# Mutating a nanobody against YqjI

The target was the bacterial transcriptional regulator YqjI.

Target sequence: MNSQLFAGTLEMLILELVSEGPTYGYEITQQVTNRSSNEFELKEGSLYPALHKMQRKKLLKSFWREVDGRRRKYYELTIQGQKALNEKRQEWKQFSSAIDRILGAQSGLA

Starting nanobody, numbered sequentially like the target: EVQLVESGGGLVQPGGSLRLSCAASGFTFRYKFMSWVRQAPGKGLEWIGTIDYDGDTDYNPSLKSLVTISRDNSKNTLYLQMNSLRAEDTATYYCAAVFGDIVELDGYGMEYWGQGTTVTVSS

Here is the predicted structure of the unmutated complex.
């Protein structure tokens, strides 16, 4: 998988996963790998810089929580984060549709 | 290679204060969650607290009023400030790098450990 293409969508993917409920860094890495059927591999070295940047942009907020004897930093969307996700989904839909139209226009030739 | 080297331990009188340092190398400190853990003579490990990459801290509730954890990402250094020390705070204090963002309350499950620095609180 082209790493620049993945990096360009990383913020959108994190926003999507966090929108489903508060979650923590390790779970985000597992979900990216699992939902992409191993096409994407998100490592801590890419994840935490992205989370840091998104917190500075006020798209996420975080809190400590204990579950089963383990304390983790959980992330959840802010109002700004939900708005950003909605905008990114819209942009992606327009972008992917435009790409599909170009690729599909070649298929009608006989 | 990864190294965590604690310093600043020693003898301190009851009621005194002490600041421990931990110099880190061999990994990307800037985005690593870091912890302090202690072990009193003859006892198990006791988690003191954890600090995230932005300086947000989470403390053992029983120690929260006595300790402050901080970090200097420009120097790859973790700090533990301890105040109003008591004889029961005599222990070996360890700097540890957390595995991902998972902190075990009993102090186990750290990715990297220092060798520890000893603090003795005694008259």
């Amino acid at each position: 998988m082209n790493s620049q293409l993945f990096a360009g969508t990383l913020e959108m993917l994190i926003l999507e996963l966090v929108s489903e409920g508060p979650t923590y860094g390790y779970e985000i890495t597992q979900q990216v790998t699992n939902r992409s059927s191993n096409e994407f591999e998100l490592k801590e070295g890419s994840l935490y810089p992205a989370l840091h940047k998104m917190q500075r942009k006020k798209l996420l907020k975080s809190f400590w929580r204990e579950v089963d004897g383990r304390r983790r930093k959980y992330y959840e969307l802010t109002i700004q984060g939900q708005k950003a996700l909605n905008e990114k989904r819209q942009e992606w839909k327009q972008f992917s549709s435009a790409i599909d139209r170009i690729l599909g226009a070649q298929s009608g030739l006989a | 290679e990864v190294q965590l080297v604690e310093s600043g331990g020693g003898l301190v009188q009851p009621g005194g204060s002490l600041r421990l340092s931990c110099a880190a190398s061999g990994f990307t400190f800037r985005y690593k969650f870091m912890s302090w853990v202690r072990q009193a003579p003859g006892k198990g490990l006791e988690w003191i607290g954890t600090i995230d990459y932005d300086g947000d801290t989470d403390y053992n509730p029983s120690l929260k009023s006595l300790v402050t954890i901080s970090r200097d990402n420009s120097k790859n250094t973790l700090y533990l400030q301890m105040n109003s020390l008591r004889a029961e705070d005599t222990a070996t204090y360890y700097c540890a790098a957390v595995f991902g963002d998972i902190v075990e309350l009993d102090g186990y499950g750290m990715e990297y450990w220092g060798q520890g620095t000893t603090v003795t609180v005694s008259s």

Every structure here was computed, and every binding outcome was inferred from those models rather than measured.

## Step 1: F33H and L105K

Combining F33H in CDR1 with L105K in CDR3 made predicted binding much weaker. Binder F33 had rested against target Y48, W64 and K73, while L105 shared a backbone hydrogen bond with target G69. The variant could not be placed reliably, and neither mutation could be blamed alone.

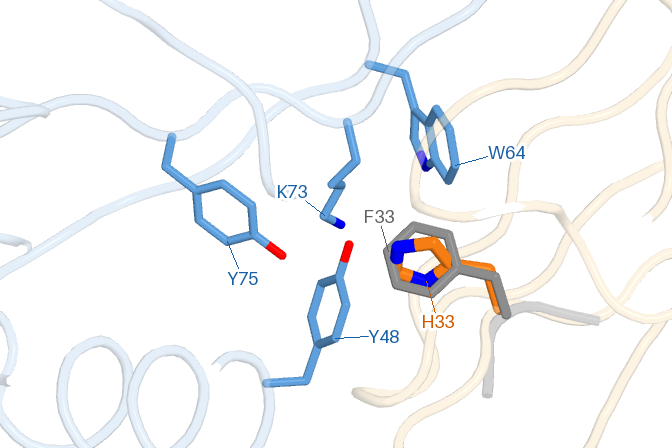
F33H, with the old side chain in gray, the new one in orange, and target Y48, W64, K73 and Y75 in blue. These views use one predicted model apiece and draw its polar contacts as dashes; the description keeps to bonds found in a majority of the models.

## Step 2: D52E and Y53H

With D52E and Y53H in CDR2, predicted binding was far weaker, so the starting design remained the current lead. Binder D52 had formed a salt bridge with target K73, and Y53 had hydrogen-bonded to target Q55 and Y75. A longer acid or shorter ring may have spoiled that geometry, but the new pose was too uncertain to tell.

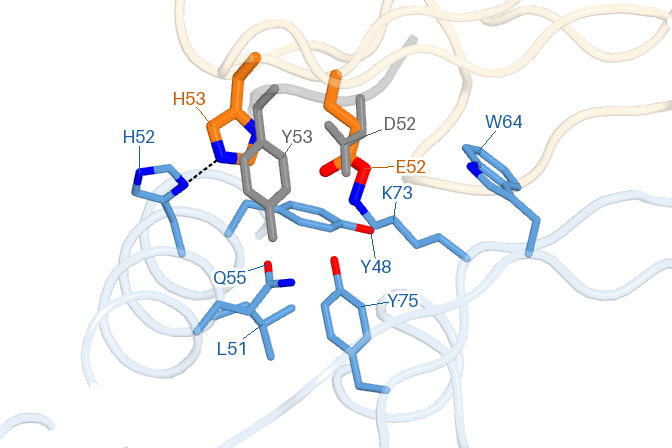
D52E and Y53H among target residues including H52, Q55, W64, K73 and Y75.

## Step 3: L105N

L105N in CDR3 gave stronger predicted binding and became the current lead. Yet asparagine kept no stable target contact: the backbone bond to target G69 disappeared, as did binder D101's packing against target Y48. The contacts did not explain the gain.

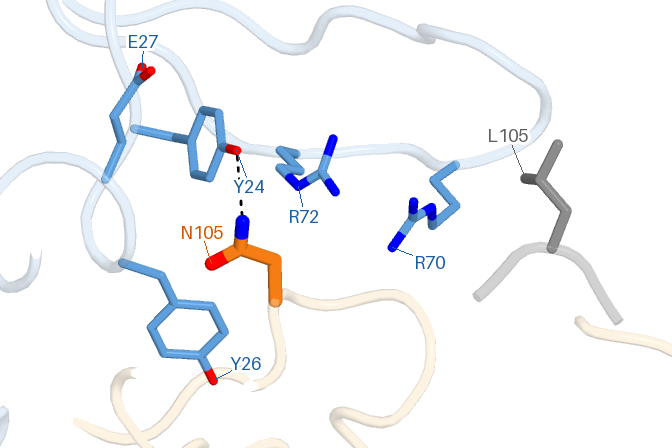
L105N, with the old binder laid onto the new pose, near target Y24, Y26, E27, R70 and R72.

## Step 4: I102T

Adding I102T in CDR3 strengthened predicted binding, and the mutation was carried forward. Isoleucine had lacked a consistent partner, whereas threonine lay against target R70 and R72 and hydrogen-bonded to R72. A small polar side chain probably suited these arginines better. Binder D101 also regained its packing against target Y48, and binder N105 met target R71.

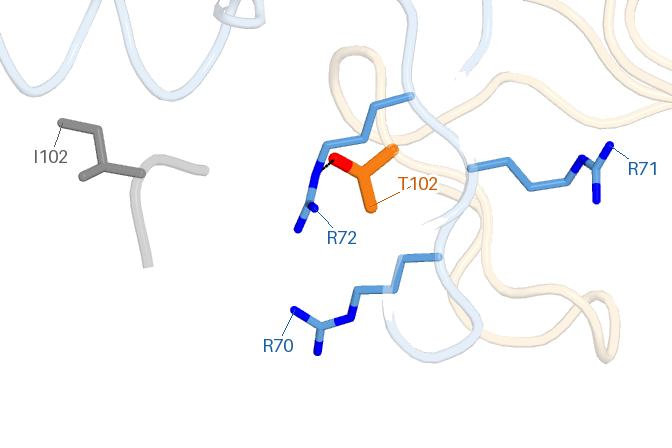
I102T beside target R70, R71 and R72, with the old binder laid onto the new pose.

## Step 5: G100F

G100F in CDR3 left predicted binding much weaker and was dropped. Glycine had only grazed target E44 and Y48, and the variant found no dependable placement. This version of the loop, carrying N105, may have been unable to accommodate the ring.

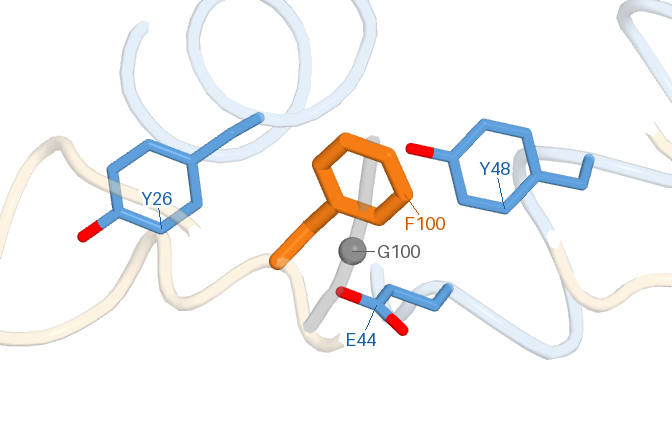
G100F laid onto the earlier design's pose, with target Y26, E44 and Y48.

## Step 6: Y31V and N105R

Y31V in CDR1 and N105R in CDR3 produced far weaker predicted binding than the current lead. Binder Y31 had spanned target Y48, P49 and H52, but valine reached only P49. In the current lead, binder N105 hydrogen-bonded to target E66 and G69; arginine kept the backbone bond to G69 and made a salt bridge with E66.

Elsewhere, binder R30 and Y53 lost hydrogen bonds to target H52 and Q55, respectively. Lost aromatic coverage plausibly outweighed the new charge pair, although the mutations were not separated.

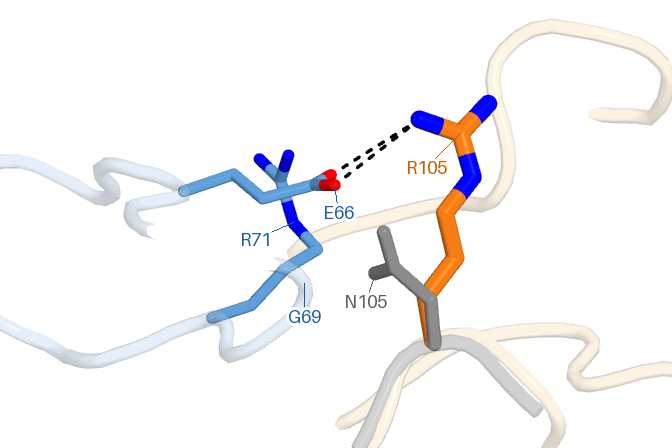
N105R with target E66, G69 and R71.

## Step 7: G100F and N105L

When G100F was paired with N105L, predicted binding became much stronger, making this the current lead. Binder F100 nestled among target Y26, T29, E44, L47 and Y48, a surface that glycine had left largely untouched, and neighboring binder F99 met target Y26. Binder L105 gave up asparagine's hydrogen bond to target E66 but lay against E66, G69 and R71, keeping the backbone bond to G69.

This variant differed from that of step 5 only at position 105, so the ring's value depended on its context. Leucine may have supported a loop shape that let the ring fit.

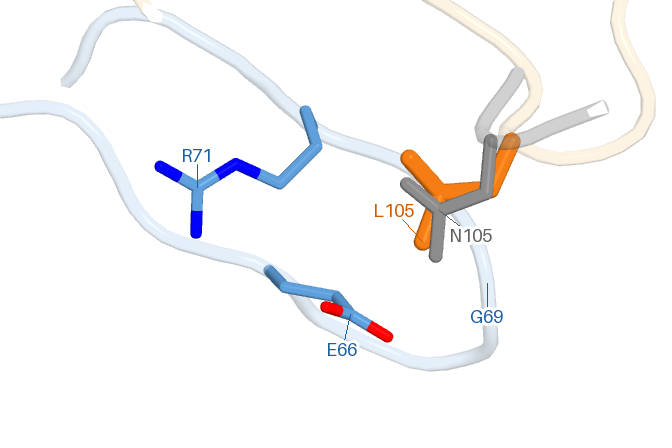
N105L with target E66, G69 and R71.

## Step 8: F100A

F100A sharply weakened predicted binding. Of the ring's target partners, alanine retained only Y26, and binder Y31, K32 and Y53 also lost contacts. This single mutation supported the inference that, with L105 present, a large side chain at 100 helped seat the wider interface.

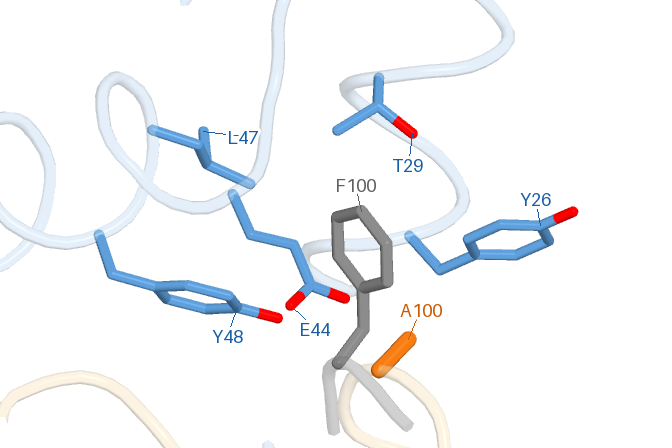
F100A among target Y26, T29, E44, L47 and Y48.

## Step 9: D52L

After D52L in CDR2, predicted binding was weaker. Aspartate had touched target W64 and paired with the charge of K73; leucine touched K73 but could not form a salt bridge. Binder Y53 also lost its hydrogen bonds to target Q55 and Y75, suggesting that the acid helped position its neighbor.

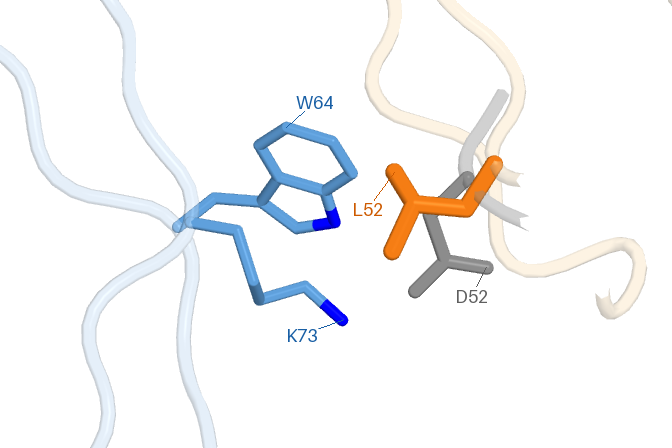
D52L beside target W64 and K73.

## Step 10: L105I

L105I left predicted binding essentially unchanged, and the current lead kept leucine. Isoleucine preserved the packing against target E66, G69 and R71 and the backbone bond to G69. The branching of this hydrophobic side chain apparently mattered little.

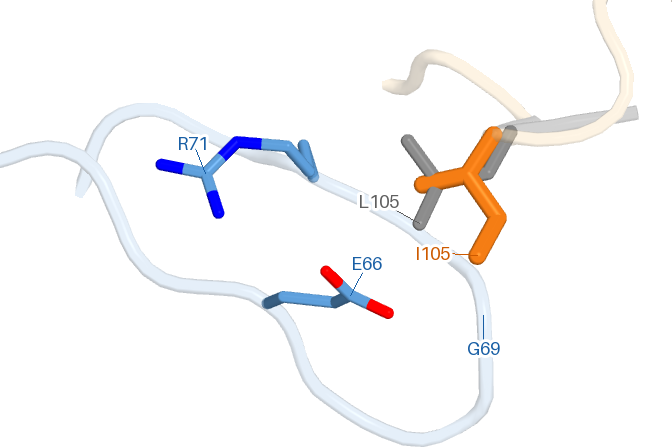
L105I with target E66, G69 and R71.

## Step 11: Y31L and D101L

Together, Y31L in CDR1 and D101L in CDR3 greatly weakened predicted binding. Binder Y31 had covered target Y48, P49 and H52, while D101 had hydrogen-bonded to target Y48 and the backbone of G25 and Y26. Leucine offered neither an aromatic face nor side-chain hydrogen bonds, but no trustworthy pose emerged and each mutation's share remained unknown.

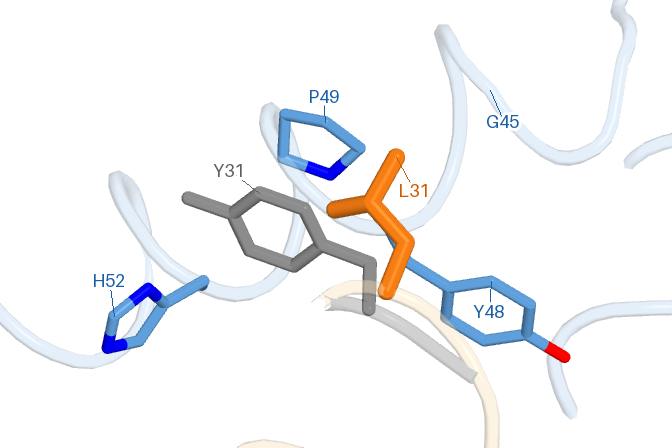
Y31L laid onto the earlier design's pose, with target G45, Y48, P49 and H52.

## Step 12: D58W

D58W in CDR2 resulted in weaker predicted binding. Tryptophan spread across target W64, R65, E66 and R71, but gave up aspartate's salt bridge with R71. Charge pairing seemed to be worth more here than broader contact.

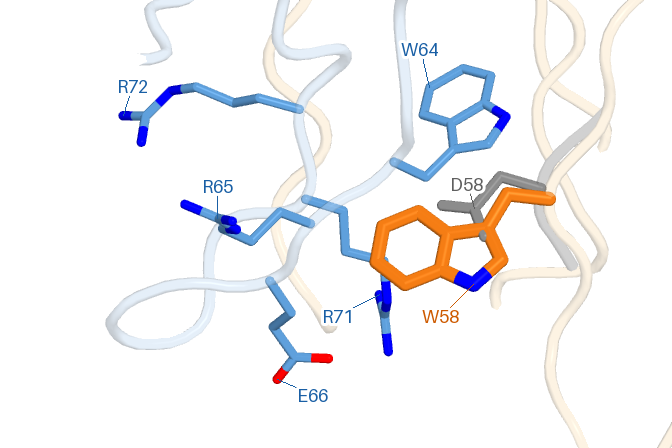
D58W with target W64, R65, E66, R71 and R72.

## Step 13: D101I

D101I alone made predicted binding far weaker, with no reliable pose. Isoleucine's side chain could not replace aspartate's hydrogen bonds to target G25, Y26 and Y48. In line with step 11, this suggested that the site needed a polar acceptor.

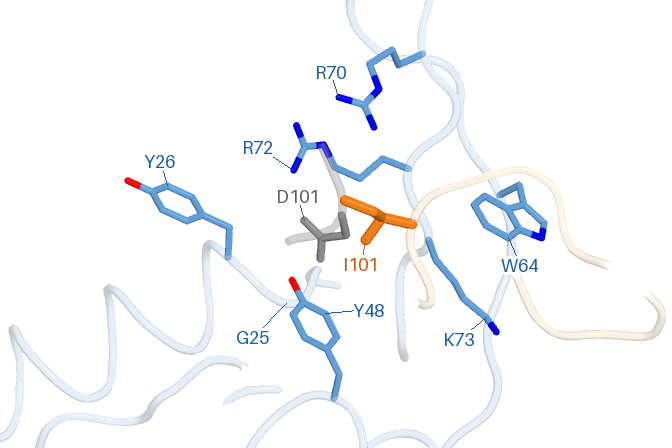
D101I among target residues including G25, Y26 and Y48.

## Step 14: K32Y

K32Y in CDR1 brought a large drop in predicted binding strength. Lysine had lain against target E44 and formed a salt bridge with it, whereas tyrosine found no lasting partner. Binder Y31 also lost its packing against target Y48, so the charge pair may have anchored this part of the loop.

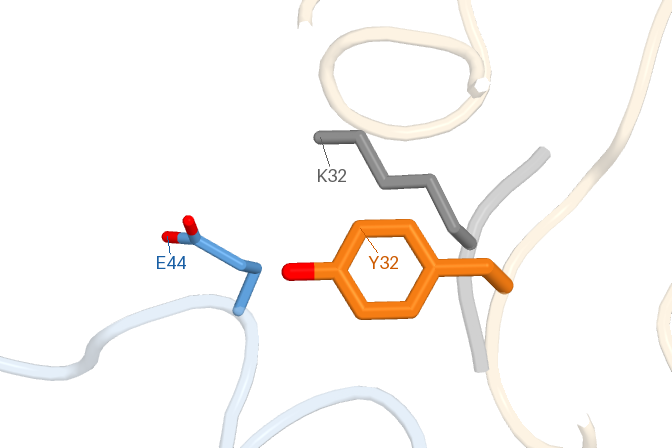
K32Y beside target E44.

## Step 15: T102E

With T102E in CDR3, predicted binding stayed about the same, and threonine was retained. Glutamate replaced the hydrogen bond to target R72 with salt bridges to R70 and R72. However, binder D101 lost its hydrogen bonds to target Y26 and Y48, so gains and losses may have canceled.

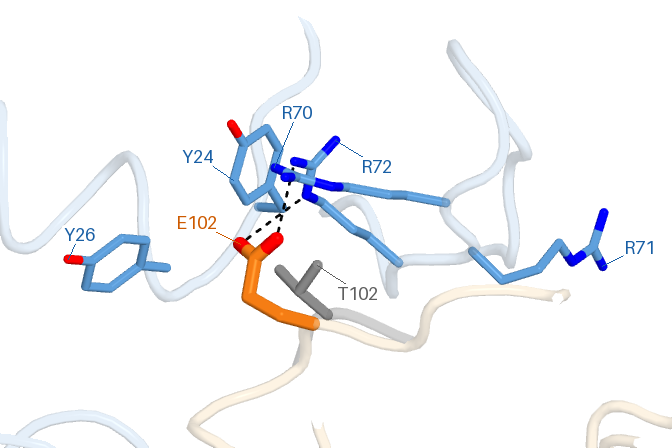
T102E with target Y24, Y26, R70, R71 and R72.

## Step 16: E111N

E111N in CDR3 weakened predicted binding and was not kept. Glutamate had sat near the similarly charged target E44, so removing its charge might have been expected to help. Asparagine made no persistent contact, and binder E104 lost packing against target R70 while binder D52 gained it against target K73. These shifts did not clearly explain the result.

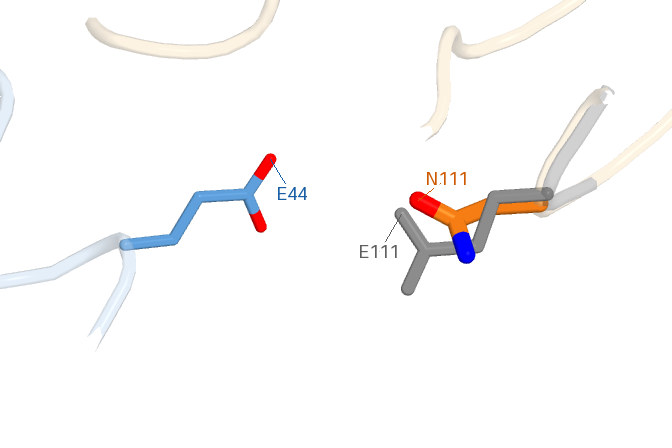
E111N near target E44.

## What the predictions favored

The best design came from step 7, with much stronger predicted binding than the start and a confidently modelled interface. It carried G100F and I102T, position 105 having returned to leucine.

Final nanobody: EVQLVESGGGLVQPGGSLRLSCAASGFTFRYKFMSWVRQAPGKGLEWIGTIDYDGDTDYNPSLKSLVTISRDNSKNTLYLQMNSLRAEDTATYYCAAVFFDTVELDGYGMEYWGQGTTVTVSS

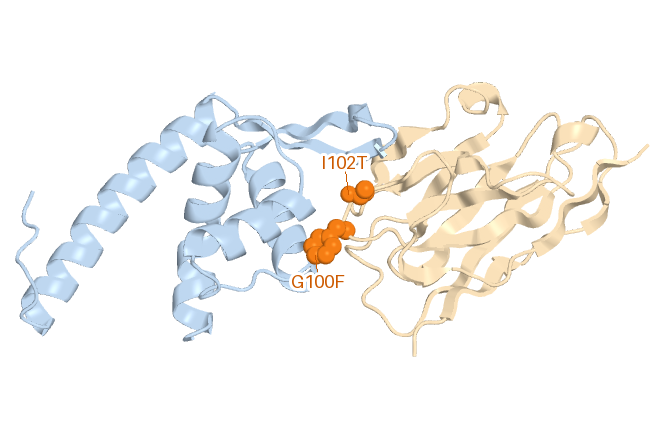
The final complex, with the target in pale blue, the binder in pale orange, and the side chains changed by G100F and I102T as orange spheres.

The predictions favored aromatic side chains at binder positions 31, 33, 53 and 100, gathered around target Y48, although only 100 was tested alone. They also favored complementary charges: binder K32 against target E44, and binder D52 and D58 against target K73 and R71, respectively.

In CDR3, the preferred pattern was aspartate at 101 to hydrogen-bond with the target backbone, threonine or glutamate at 102 beside the target's arginines, and leucine or isoleucine at 105 to accompany F100. Glutamate was preferred to asparagine at 111, for unclear reasons.

The changes to avoid, according to the predictions, were shrinking the binder's interface aromatics, trading its salt bridges or D101's hydrogen bonds for hydrophobic bulk, and combining F100 with N105.